Target, the putative methyltransferase TRM5 (TRMT5) from Nitrososphaerota: MRISELVNDGEIIVNMFGGIGMFSIIAAKKKKCTVYNIDINPDAAKFCQKNIAINKLTGNVISIHGDVSDVIRNKLESKSDRTLMLLPEKSDEFLNLAILTAKNNGIIHYYSHIHADKKSDAAKLSEQHYLEVAPVKSTILGSKIVRPVGPRFYQTVVDIKIEQ

Starting minibinder: QEEEEDFKFDKDDLKIFARILEQFLQQYGGYGDGDDDFDEEDRQSRREIRRLLREAKKAKNVEELMELGFKIQELIFGV

All structures and binding changes described here are computational predictions, not experimental observations.

## Round 1: E5A/E41D/L75F

Binder E5 (helix 1) and E41 (helix 3) had no steady target contact, and L75 (helix 4) only grazed target R147. The triple mutant was predicted to outperform the starting design and became the reference.

D41 formed a salt bridge with target K119, while A5 and F75 added no contacts. The charge pair was a plausible source of the gain, though it was not tested alone.

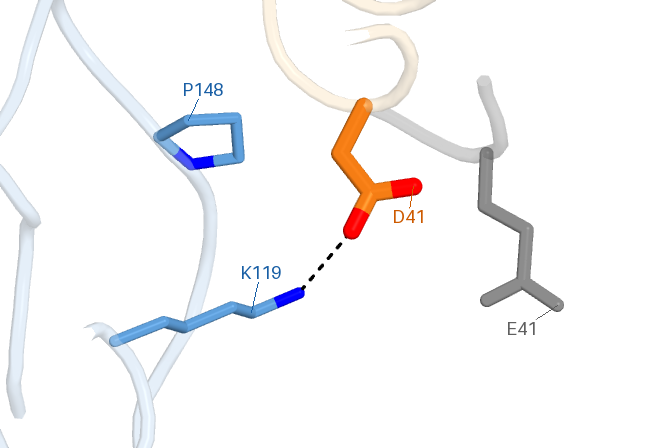
E41D with target K119 and P148, showing the old side chain in gray, the new one in orange and target residues in blue. These views use one predicted model apiece and draw its polar contacts as dashes; the text follows the consensus of the predictions, so the two can differ.

## Round 2: F9Y/I76L

Binder F9, in the loop after helix 1, packed against target F47, K50 and I54. I76 (helix 4) lay against target R147 and hydrogen-bonded to it through the backbone. When both mutations were introduced, predicted binding improved, and the pair was carried forward.

Y9 gave up I54 but kept the other packing and hydrogen-bonded to target N51. L76 made backbone hydrogen bonds to target R147 and Q155. Either added bond could have helped.

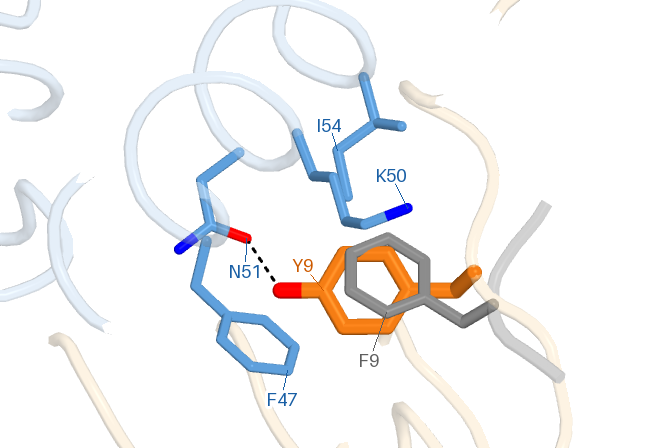
F9Y with target F47, K50, N51 and I54.

## Round 3: F70M

Binder F70 (helix 4) covered target M22, I25 and I26. F70M made predicted binding weaker and was dropped.

M70 reached only I26. A narrow, flexible side chain apparently could not span this hydrophobic patch as the ring had.

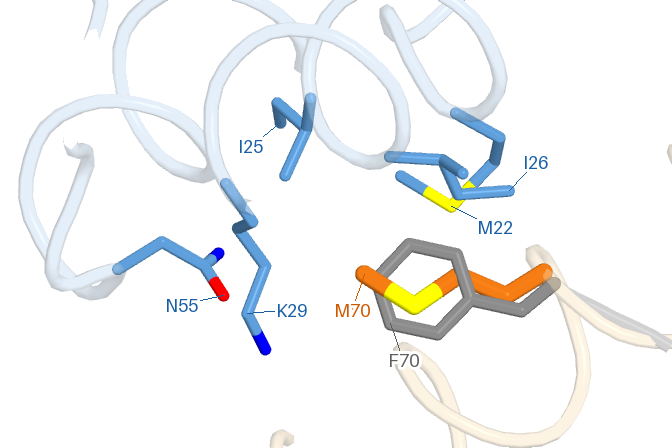
F70M with target M22, I25, I26, K29 and N55.

## Round 4: D36P

Binder D36, in the loop between helices 2 and 3, rested on target P151. The computed effect of D36P on binding was essentially nil, and the reference stood.

P36 made no steady contact, but binder D37 took over at P151, perhaps compensating. Binder Y31 also lost its links to target H113 and V149 without an evident net cost.

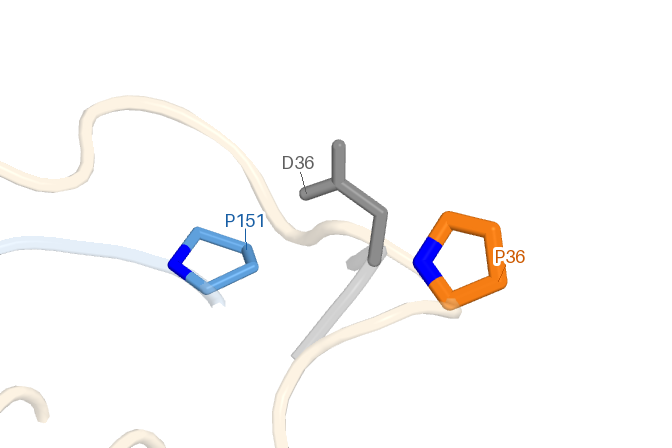
D36P with target P151.

## Round 5: K8L

Binder K8 (helix 1) made only a backbone hydrogen bond to target K50. With K8L, predicted affinity improved, and the mutant became the reference.

L8 kept that bond and packed against target A53 and I54, a nonpolar surface likely better suited to leucine than to lysine. Binder F7 lost its hold on A53, while Y9 gained hydrogen bonds to the backbone of target K50 and N51.

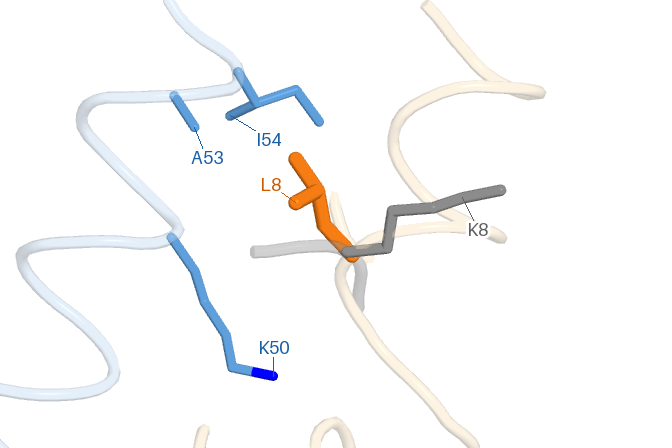
K8L with target K50, A53 and I54.

## Round 6: M66V

Binder M66 (helix 4) packed against target M22 and N51. The binder carrying M66V underperformed the reference in predicted binding and was set aside.

V66 only brushed target M22, N51 and N55, and binder I20 lost contact with target I20. Valine was probably too short to fill the space.

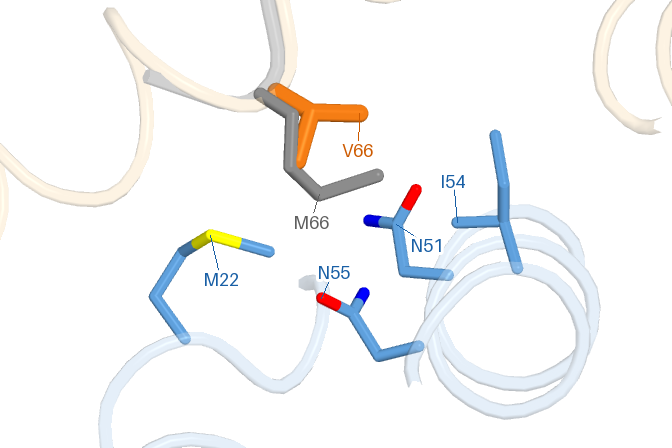
M66V with target M22, N51, I54 and N55.

## Round 7: Y31G/S45V/M66F

Binder Y31, in the loop after helix 2, touched target F153 and shared a backbone hydrogen bond with V149. Binder S45 (helix 3) packed on target P148 and hydrogen-bonded to its backbone, and M66 lay against target M22 and N51. With all three mutated, predicted binding was greatly weakened, and the reference was kept.

G31 had no steady contact, and V45, lacking a hydroxyl, kept only the packing. F66 met target M22, I25 and N55 but left N51. Backbone bonds from binder L8 and G29 also vanished. The many lost hydrogen bonds may explain the drop, but no single mutation could be blamed.

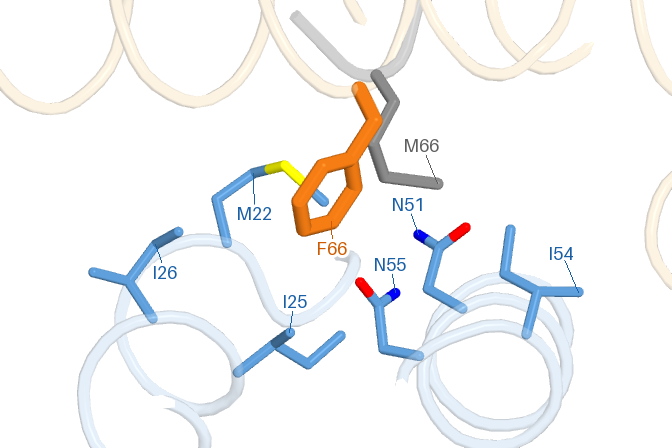
M66F with target M22, I25, I26, N51, I54 and N55.

## Round 8: I16Q/E74I

Binder I16 (helix 2) packed against target F47, and E74 (helix 4) formed a salt bridge with target R2. I16Q/E74I made predicted binding stronger and became the reference.

Q16 retained F47 and hydrogen-bonded to target D43, as an amide can and isoleucine cannot. I74 traded the salt bridge for packing against target M1 and I26. Both seemed to suit their surroundings, though their contributions were not separated.

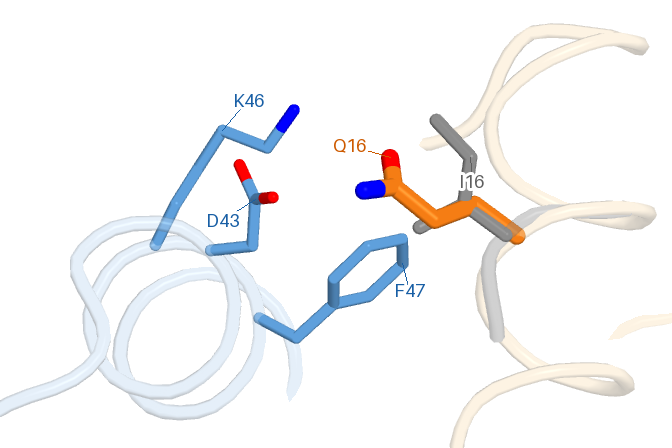
I16Q with target D43, K46 and F47.

## Round 9: D13E/D42E

Binder D13 (helix 2) bridged target K46 and K50 and touched F47. Binder D42 (helix 3) skimmed target P148, G150 and P151. Lengthening both acids was computed to be unfavorable for binding, and neither was kept.

E42 packed on P148 and hydrogen-bonded to the backbone of target R152. However, E13 lost the K46 bridge, and binder Y9 lost its bonds to the backbone of target K50 and N51. Those losses may have outweighed the gains.

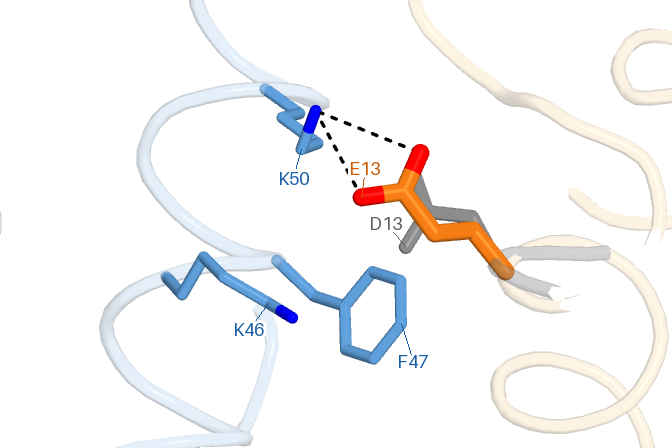
D13E with target K46, F47 and K50.

## Round 10: D13E/I49L

The mutation of binder D13, with its salt bridges to target K46 and K50, was paired with one at I49 (helix 3), which had no steady contact. Predicted affinity worsened, leaving the reference unchanged.

L49 stayed off the target, and this time E13 held both bridges, so losing K46 could not be the whole explanation. Binder Y9 again lost its bonds to the target backbone, and L8 left target A53.

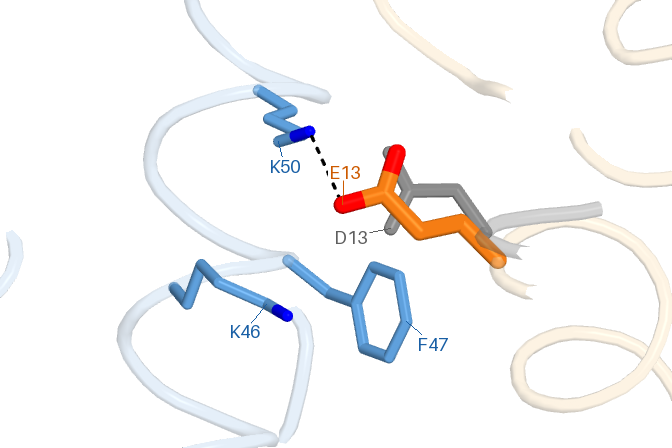
D13E with target K46, F47 and K50.

## Round 11: Y31D/F70L

Binder Y31 lay along target P148, V149 and G150, with a backbone bond to V149. Binder F70 spanned target M22, I25 and I26. The double mutant fell short of the reference in predicted binding and was discarded.

D31 made no steady contact, and L70, like methionine earlier, reached only I26. Both sites seemed to benefit from a broad ring, although only position 70 had been mutated alone.

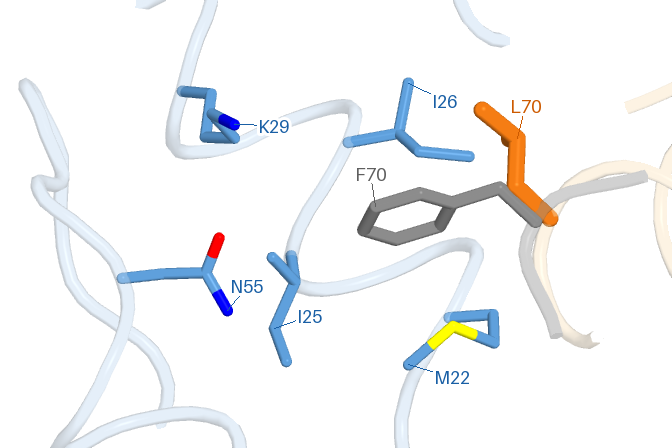
F70L with target M22, I25, I26, K29 and N55.

## Round 12: D13E

Binder D13, which contacted target K46, F47 and K50, was now mutated alone. When D13E was introduced, modelled binding weakened, so aspartate stayed.

E13 kept F47 and K50 but not K46, and binder L8 left target A53. As in both earlier D13E variants, binder Y9 lost its bonds to the target backbone. The extra methylene may have disturbed how this neighboring segment sat.

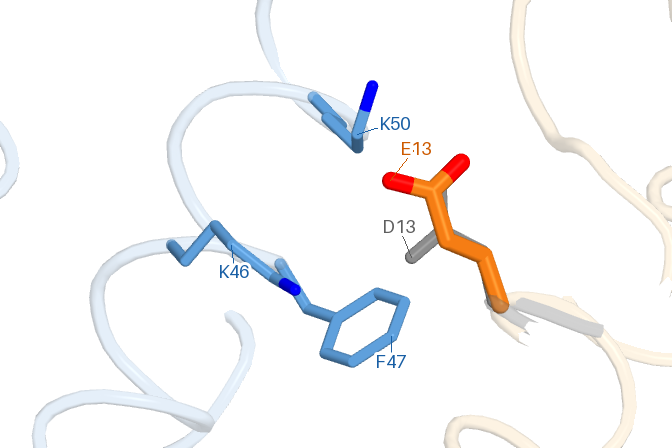
D13E with target K46, F47 and K50.

## Round 13: Y9F/F17M/G78D

Binder Y9 packed on target F47 and K50 and hydrogen-bonded to K50 and N51. Binder F17 (helix 2) touched target I20 and F47, and G78, in the tail, grazed target R2 and V146. Together the mutations made predicted binding weaker and were not retained.

M17 kept both partners, and D78 gained a salt bridge with target K144. F9 regained target I54 but lost the hydrogen bonds. Removing the hydroxyl was a plausible cause, consistent with round 2 but again not isolated.

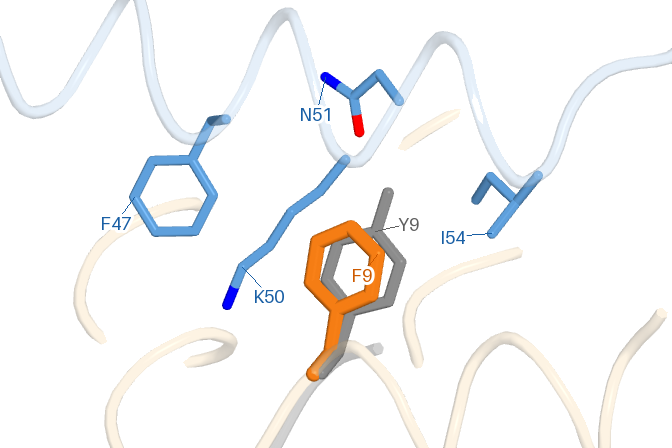
Y9F with target F47, K50, N51 and I54.

## Round 14: S45K/L76V

Binder S45 now only brushed target R147 and P148, while L76 made backbone bonds to target R147 and Q155. The pair was predicted to be unfavorable for binding, and the reference stood.

K45 packed on R147 and P148 and hydrogen-bonded to the backbone of target V146, but binder Y31 lost target P148 and V149. V76 lacked the Q155 bond, as isoleucine had, suggesting that β-branching positioned the backbone less well here.

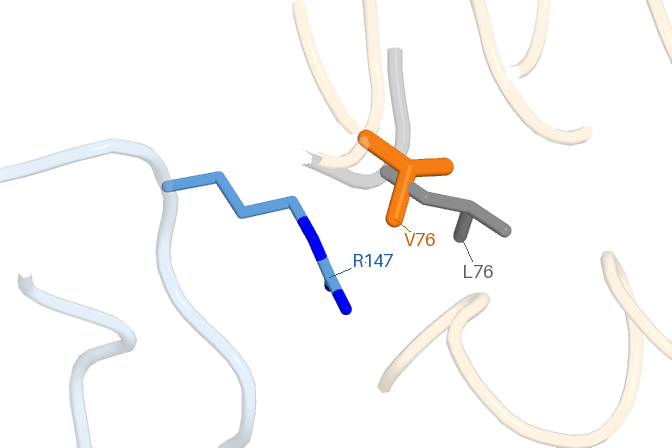
L76V with target R147.

## Round 15: F17M/Y31G/D42E

Binder F17 packed on target I20 and F47, Y31 ran along target P148 to G150, and D42 lightly touched the same region. Predicted affinity worsened with the three mutations, which were dropped.

M17 kept its partners and E42 packed on P148, but G31 made no steady contact, a likely cost. Binder Y9 also lost its bonds to the target backbone, so that change was not unique to D13E.

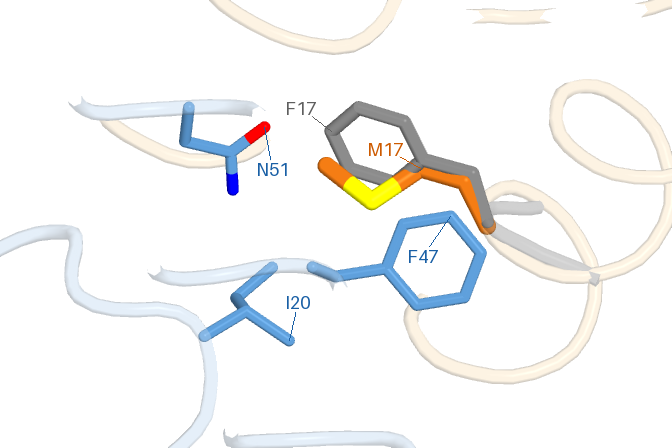
F17M with target I20, F47 and N51.

## Final design

The best design was the round 8 reference, carrying E5A/K8L/F9Y/I16Q/E41D/E74I/L75F/I76L. It was predicted to bind far better than the start, with a confidently modelled interface.

Final sequence: QEEEADFLYDKDDLKQFARILEQFLQQYGGYGDGDDDFDEDDRQSRREIRRLLREAKKAKNVEELMELGFKIQIFLFGV

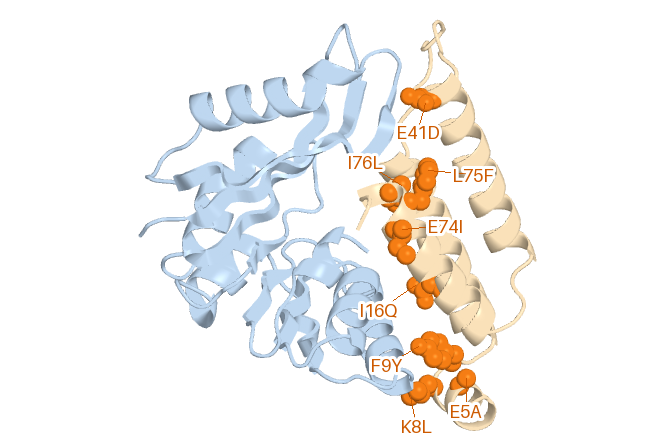
The final complex, with the target in pale blue, the binder in pale orange and side chains that differ from the start as orange spheres.

## What the target wants

Along the target helix running from D43 to I54, the predictions favored nonpolar packing edged with well-placed polar groups. Single mutations supported binder L8 against target A53 and I54, and the short acid D13 between target K46 and K50. Combined mutations pointed to binder Y9 and Q16, which touched target F47 while hydrogen-bonding to N51 and D43, respectively. Binder F17 and I20 completed the packing on target I20 and F47.

Around target M22, I25 and I26, the predictions favored hydrophobic side chains with reach: an aromatic ring at binder 70, methionine at 66 and, less certainly, isoleucine at 74. Near target R147 to G150 and Q155, they favored binder Y31 and L76 with their backbone hydrogen bonds, plus D41 facing target K119, though none was tested alone. Binder F77 packed on target L86, P88 and Y111 but was never varied.

The predictions argued against trimming binder 66 or 70 and lengthening D13, and more tentatively against removing the Y31 ring or Y9 hydroxyl and β-branching at 76. New contacts did not rescue variants that gave up established ones.